Researcher: This site on a DUF5069 domain-containing protein from Planctomycetia mixes acidic side chains with arginines and greasy patches. How does a nanobody satisfy those charges while covering the nonpolar surface?

The target is: MDNENEFEILPADELRLKYGLYAEDSPKITLDRSRIPNSLAPLIPYAEVWGISDDLMRADFAEKAGPDALDELQAAIQPFEDALDEWLAGPEASSPDPSPEYIAFSCMRMAADGI

The starting nanobody is: QVQLVETGGGLVQPGGSLKLSCAASGSISSFLQLGWYRQAPGKQRELVATMFGQSITYSEDSVKGRFTISRDNAKNTVYLQMNSLKPEDTAVYYCNARTRGRRPKKYWGQGTQVTVSS

Backbone model:
């Protein structure tokens, strides 16, 4: 039993539903946890929702999800921001073929930055 | 600041081919993603094809097998080879690119017109 305020990180499908969105509003993204630093595992559902690689689809998704959803993304990233930025700037940044996980987290970071 | 300039558009008959070029003012080897979008009159701009790194490509289902994205790092140029063109491919085609790292930036070209009609 948790001894603090309970804020569970929802699975990606539940996050989309929370934002009032359906499967056709964005591509379904499934990430391989083994390719993601353990310190960033709590962000996986957010990367699966916001990690849309199509720039225009990501912008449209952000508009449909609304400002509260964007605030939630930014809040979710805050505790992990140093680790996220370190990973995105790390060795994978020089890879000739970056992993789908790196791509999704990079796109999630862009969404949080409003780009 | 990177600038992207598309060339190679034009008028072509159905079944024909075109190769679009997108010249970058800087090195494209540093980009995470290179892509082509299109916008038909009265329609929203849509993704056509994209490339992550050197070999990971994706294409919209309607162009799969007909359009191929490629790159030449030495010329800082990304290409879109368009084969078996159809009237529904008529659009302005835009080049797009995104940098790598903690604070990615994205760039758009001004577009090149492709018209497919008999």
């Amino acid at each position: 039993m948790d001894n603090e305020n309970e804020f569970e990180i929802l699975p990606a499908d539940e996050l989309r539903l929370k934002y009032g969105l359906y499967a056709e509003d964005s591509p379904k993204i499934t990430l391989d946890r083994s390719r993601i630093p353990n310190s960033l595992a709590p962000l996986i559902p957010y990367a699966e929702v916001w990690g849309i690689s199509d720039d225009l689809m990501r912008a449209d998704f952000a508009e449909k999800a609304g400002p509260d959803a964007l605030d939630e993304l930014q809040a979710a990233i805050q505790p992990f921001e140093d680790a996220l930025d370190e990973w995105l700037a790390g060795p994978e940044a020089s890879s000739p073929d970056p992993s789908p996980e790196y791509i999704a987290f990079s796109c999630m970071r862009m969404a949080a930055d409003g780009i | 600041q990177v600038q992207l300039v598309e060339t190679g558009g034009g008028l072509v008959q159905p079944g024909g081919s075109l190769k679009l070029s997108c010249a970058a003012s800087g090195s494209i080897s540093s980009f995470l993603q290179l892509g082509w979008y299109r916008q038909a009159p009265g329609k929203q701009r849509e993704l056509v094809a994209t490339m992550f790194g050197q070999s990971i490509t994706y294409s919209e289902d309607s162009v799969k097998g007909r359009f191929t994205i490629s790159r030449d790092n030495a010329k800082n140029t990304v290409y879109l080879q368009m084969n078996s063109l159809k009237p529904e491919d008529t659009a302005v085609y835009y080049c797009n690119a995104r940098t790598r790292g903690r604070r990615p930036k994205k760039y758009w070209g001004q577009g090149t017109q492709v018209t497919v009609s008999s």

Modeller: All structures and outcomes here are computed, not measured, and real binding may differ. Numbering is sequential along each chain, with no antibody scheme. The binder's framework residues Y37, R45 and W108 meet the target around D54, D55 and L56. CDR2 lies along the target's P96 to P98 loop, and CDR3 reaches across its helices.

Researcher: The starting design is the current lead. Does the N96H+G101V mutant bind less or more avidly?

Modeller: Less avidly, by prediction. In CDR3, N96 hydrogen-bonds to target D55, and G101 grazes target L88, A89 and Y102. Both replacements add bulk, but the mutant has no reliable placement, so its new contacts are unknown.

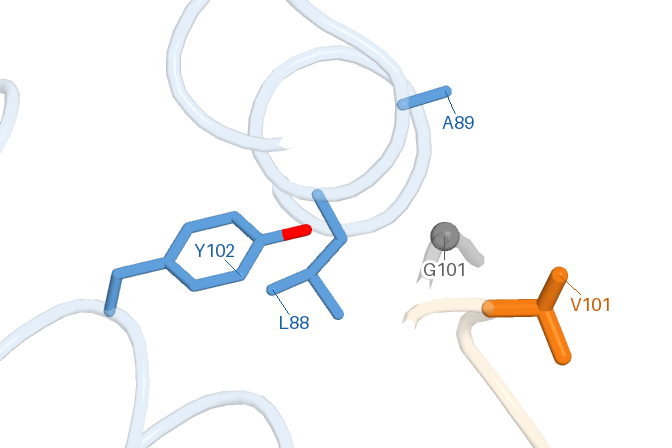
G101V is overlaid on the earlier pose near target L88, A89 and Y102, with the old side chain gray, the new one orange and the target blue. Only one of the repeated predictions is pictured each time, with dashes for its possible hydrogen bonds; the discussion ignores those that don't recur across predictions.

Researcher: How would you classify L32Y+I56V+R102K+K106I?

Modeller: As strongly affinity-reducing in the model. In the lead, L32 of CDR1 rests on target P98 and Y102, I56 on target D97, R102 on target D85, and K106 on target D55 and M110. With the mutant's position uncertain, I cannot single out a cause.

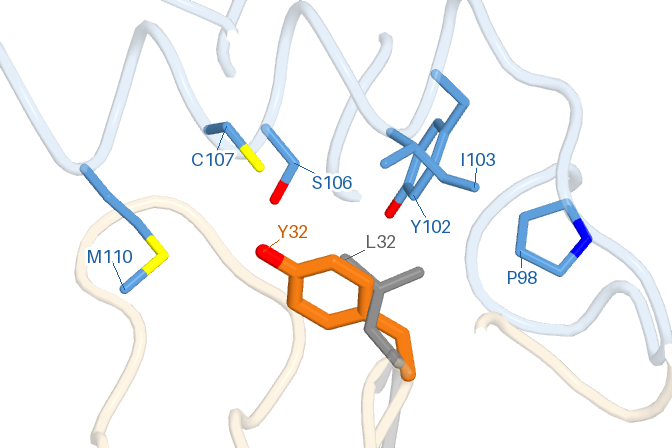
L32Y is overlaid on the earlier pose near target P98, Y102 and I103.

Researcher: What verdict would you give I56Y+G101L?

Modeller: Very unfavourable; predicted binding drops sharply. Larger side chains arrive beside target D97 and near target L88, and no convincing complex emerges. Glycine permits tight turns and close approach, which leucine may prevent.

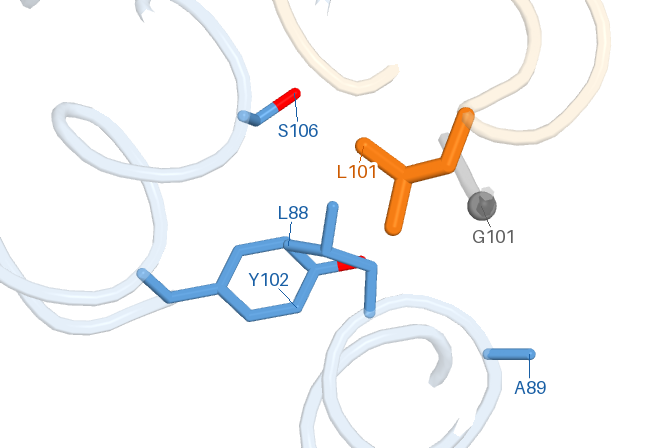
G101L is overlaid on the earlier pose near target L88, A89, Y102 and S106.

Researcher: Does F52K+G53V+P104S+K106R hold on more tightly?

Modeller: Seemingly not; its modelled grip loosens. Binder F52 covers target S53 and I103, G53 skirts the target's loop, and P104 and K106 lean on target M110. Putting lysine and serine at nonpolar contacts may be costly, though the mutant's arrangement is unresolved.

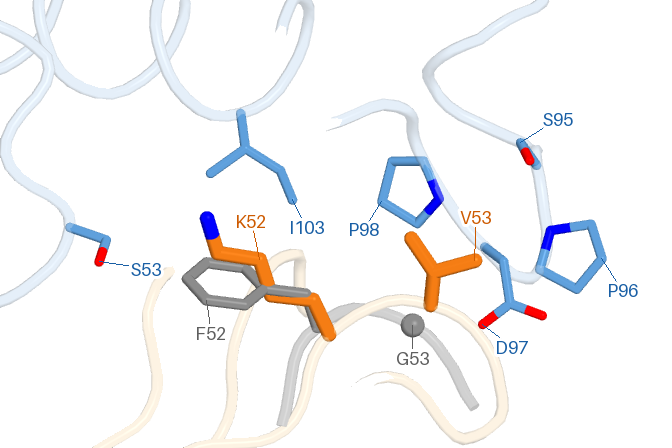
F52K+G53V is overlaid on the earlier pose near target S53, P96, P98 and I103.

Researcher: Does binding survive L32W+Q54K+N96S+R102F intact?

Modeller: No, it is predicted to weaken. Binder Q54 forms a backbone hydrogen bond with target P96, which lysine could in principle keep. However, serine shortens the reach toward target D55, and rings arrive near target P98 and D85. No dependable structure shows which matters.

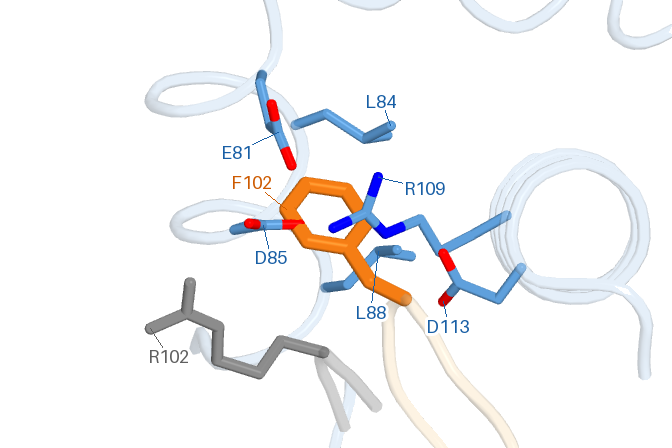
R102F is overlaid on the earlier pose near target D85, L88 and R109.

Researcher: If F52Y+S55W+I56L+G101T were the only difference from the current lead, would binding remain the same?

Modeller: No, it is expected to fall steeply. Binder S55 hydrogen-bonds to target D97, and tryptophan swaps its small hydroxyl for a large ring. Its CDR2 neighbours and G101 change too, and the model cannot settle on a binding mode.

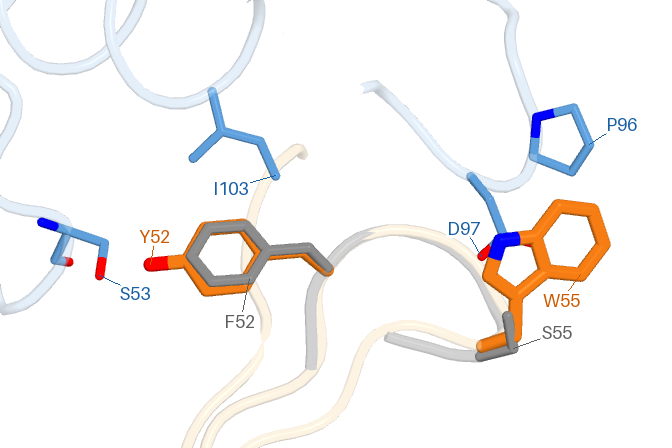
F52Y+S55W is overlaid on the earlier pose near target S53, P96, D97 and I103.

Researcher: Does Q33F+F52W+I56R+R98M bind less or more avidly?

Modeller: More avidly, by prediction, and it becomes the current lead. Binder R98 formed a salt bridge with target D55 but sat near the like charge of target R58. M98 gives up both and lies against target C107 and M110, a plausible home for an uncharged, flexible side chain.

In CDR2, W52 keeps the contacts with target S53 and I103, and R56 hydrogen-bonds to the backbone of target P98, where isoleucine simply leaned on target D97. There are costs: F33 loses glutamine's bond to the backbone of target S53, and binder S55 lets go of target D97. The gain belongs to the set as a whole.

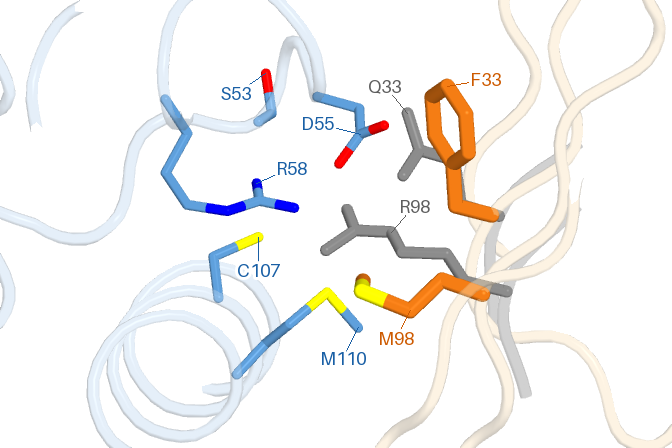
R98M+Q33F is shown with target S53, D55, R58, C107 and M110.

Researcher: How would you classify W52F+R56T+M98K+R100G?

Modeller: As strongly affinity-reducing in the model, with no trustworthy placement. Lysine returns positive charge to the vicinity of target R58, and threonine may not reach target P98. Glycine removes the R100 side chain, which bonds to the backbone of target A93 and S95.

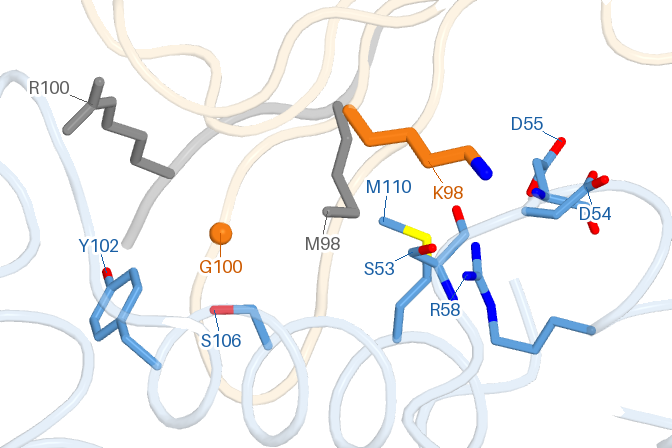
M98K+R100G is overlaid on the earlier pose near target D55, R58, Y102 and M110.

Researcher: What is your verdict on G53V+R56S+R100G+R103M?

Modeller: Very unfavourable; computed binding falls a long way. In the current lead, R103 forms salt bridges with target E81 and D113, despite lying near target R109. Methionine cannot supply those, and the backbone-binding arginines at 56 and 100 go too. The resulting complex is too uncertain to divide the blame.

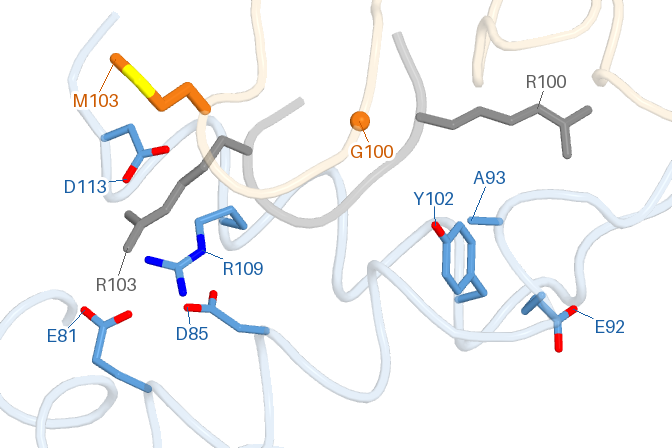
R103M+R100G is overlaid on the earlier pose near target E81, A93, R109 and D113.

Researcher: Does F33H+R56G hold on more tightly?

Modeller: Seemingly not; its predicted grip loosens, and the binder shifts. H33 meets target I103, where phenylalanine only brushed target S53, while G56 has no lasting contact. Binder Y37 loses its hydrogen bonds to target D54 and D55, and new contacts appear with target Y22, P27 and I29. R56 may help fix the orientation, though it does not change alone.

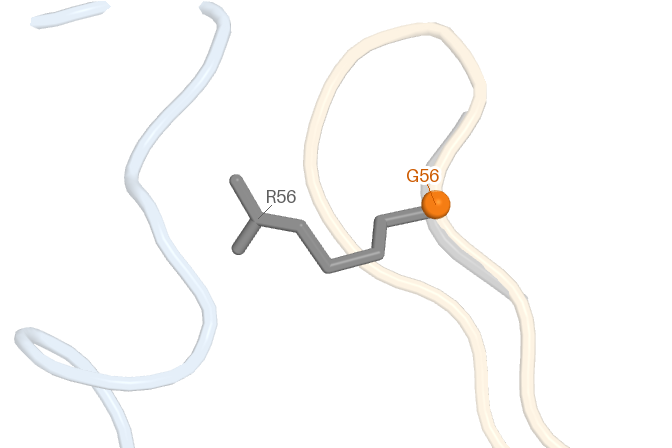
R56G is shown with the earlier binder overlaid on the mutant's pose, with no target residue near enough to draw.

Researcher: Does binding survive W52V+G53M+Q54M+R56V intact?

Modeller: No, it weakens greatly in the model, and no clear docking remains. Valines replace both the ring covering target I103 and the arginine bonding to target P98. Making CDR2 aliphatic probably suits this partly polar loop poorly.

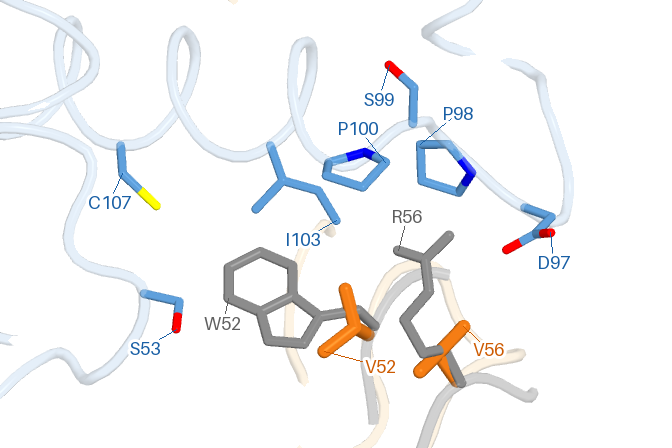
R56V+W52V is overlaid on the earlier pose near target S53, D97, P98 and I103.

Researcher: With L32V+K106Y as the only difference, would binding remain the same?

Modeller: No, a large decrease is expected. Binder L32 fits against target P98, Y102 and I103, which the shorter valine may not reach. Tyrosine replaces K106's salt bridge to target D55 with a bulky ring. Both explanations are tentative, since the placement is unreliable.

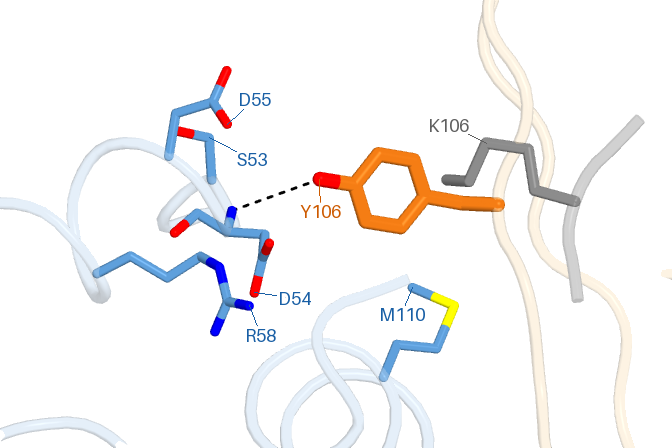
K106Y is shown with target D54, D55, R58 and M110.

Researcher: Does G53Y+S55M+N96H+R103E bind less or more avidly?

Modeller: Far less avidly, by prediction. Binder G53, S55 and N96 make only glancing contact in the current lead, and all grow larger. R103E reverses a charge facing target E81 and D113, which suggests repulsion, but there is no credible structure to confirm it.

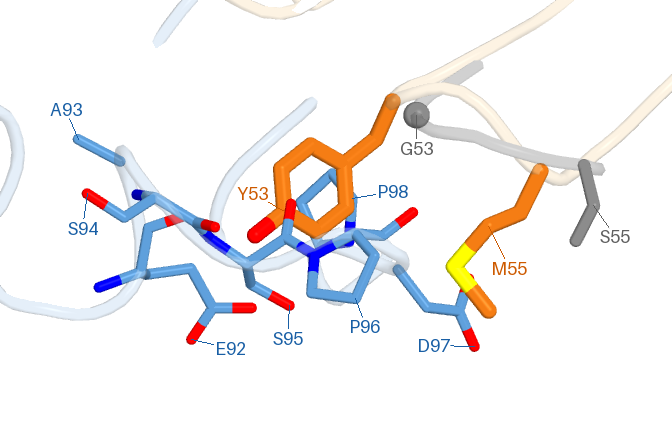
G53Y+S55M is overlaid on the earlier pose near target S95, P96, D97 and P98.

Researcher: How would you classify R102T+K106S?

Modeller: As strongly affinity-enhancing in the model, so it is now the current lead. Binder R102 lay against target D85 without a salt bridge; the compact T102 keeps that contact and adds target A89. K106 paired with target D55 but also approached target R58. S106 hydrogen-bonds to that same aspartate without the charge conflict, though it gives up target M110.

Small polar side chains may fit best here, which agrees with the predicted losses for mutants carrying lysine or phenylalanine at 102, and isoleucine, arginine or tyrosine at 106. Neither replacement appears alone, so they share the credit.

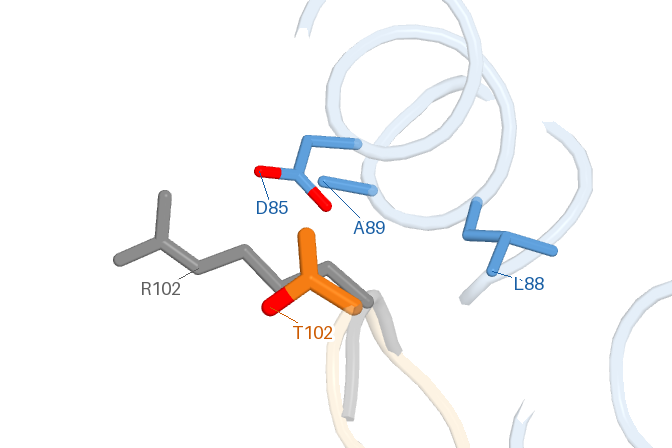
R102T is shown with target D85, L88 and A89.

Researcher: What verdict would you give G53W+R100K+G101A+K105F?

Modeller: Very unfavourable; predicted binding plunges, leaving the arrangement in doubt. Binder R100 now bonds to the backbone of target E92, A93 and S95. Lysine keeps the charge but lacks arginine's broad fan of hydrogen-bond donors. Both glycines also gain side chains, and K105, which touches target I115, becomes aromatic.

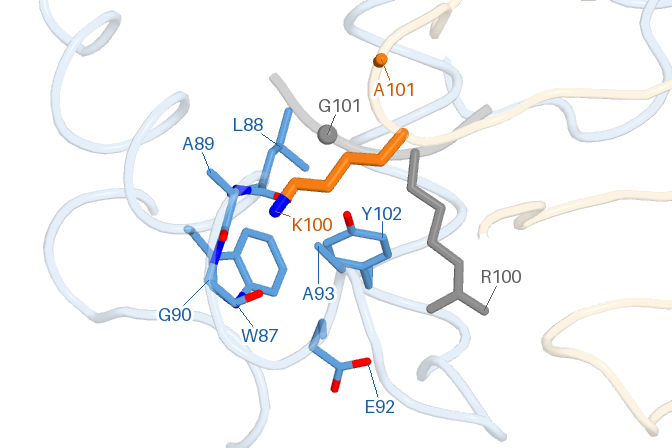
R100K+G101A is overlaid on the earlier pose near target L88, E92, A93 and Y102.

Researcher: Does R100N+R103S hold on more tightly?

Modeller: Seemingly not; its computed grip is far looser, with no well-defined complex. Asparagine is probably too short to span the target backbone around A93, and serine cannot form R103's salt bridge with target D113. Unlike the arginine formerly at 102, these have specific polar partners to lose.

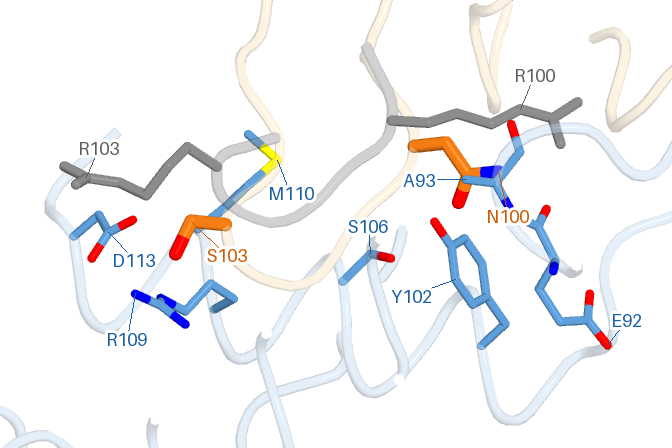
R100N+R103S is overlaid on the earlier pose near target E92, A93, R109 and D113.

Researcher: Does binding survive G53L+R56K+N96R+G101N intact?

Modeller: No, it is predicted to weaken greatly. In the current lead, R56 combines a salt bridge to target D97 with its bond to target P98, which lysine may struggle to match. Bulk also arrives at both glycines and beside target D55. The placement is again uncertain, so the cause stays open.

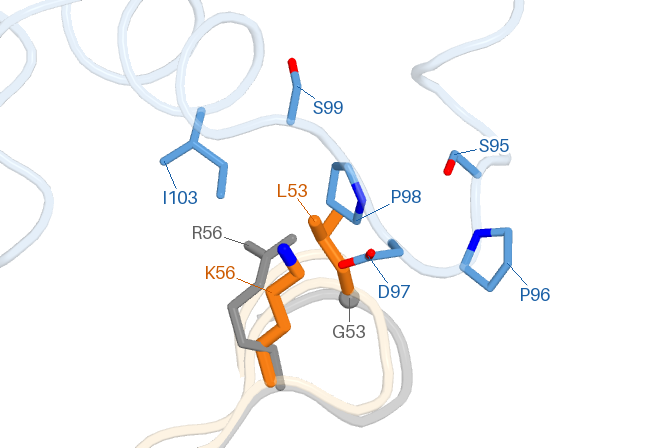
G53L+R56K is overlaid on the earlier pose near target P96, D97, P98 and I103.

Researcher: Which design is best overall?

Modeller: The one carrying Q33F+F52W+I56R+R98M+R102T+K106S. Its predicted binding is far better than the starting design's, and its interface is modelled with confidence.

Its sequence is: QVQLVETGGGLVQPGGSLKLSCAASGSISSFLFLGWYRQAPGKQRELVATMWGQSRTYSEDSVKGRFTISRDNAKNTVYLQMNSLKPEDTAVYYCNAMTRGTRPKSYWGQGTQVTVSS

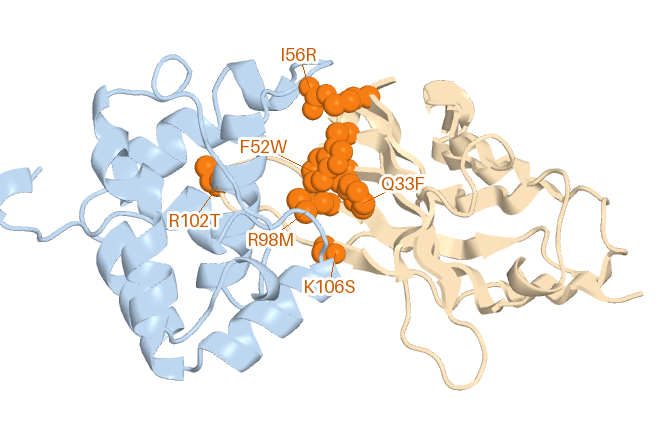
The whole final complex shows the target in pale blue, the binder in pale orange and side chains that differ from the start as orange spheres.

Researcher: What does this target want from a binder?

Modeller: The predictions favour nonpolar cover from binder L32 and W52 around target I103, and from M98 and P104 around target M110. They favour arginine where it has partners: binder R56 at target D97 and P98, R100 at the target backbone around A93, and R103 at target D113. Binder Q54 adds a backbone bond to target P96, while the framework's Y37, R45 and W108 hold the target's D54 to L56 stretch.

Small polar side chains are favoured at binder 102 and 106, and uncharged ones at 98 and 106, near target R58. Avoid trading away the partnered arginines or adding side chains at binder G53 and G101, since every such mutant has weaker predicted binding. Because the replacements always come in groups, each single-position preference remains an inference.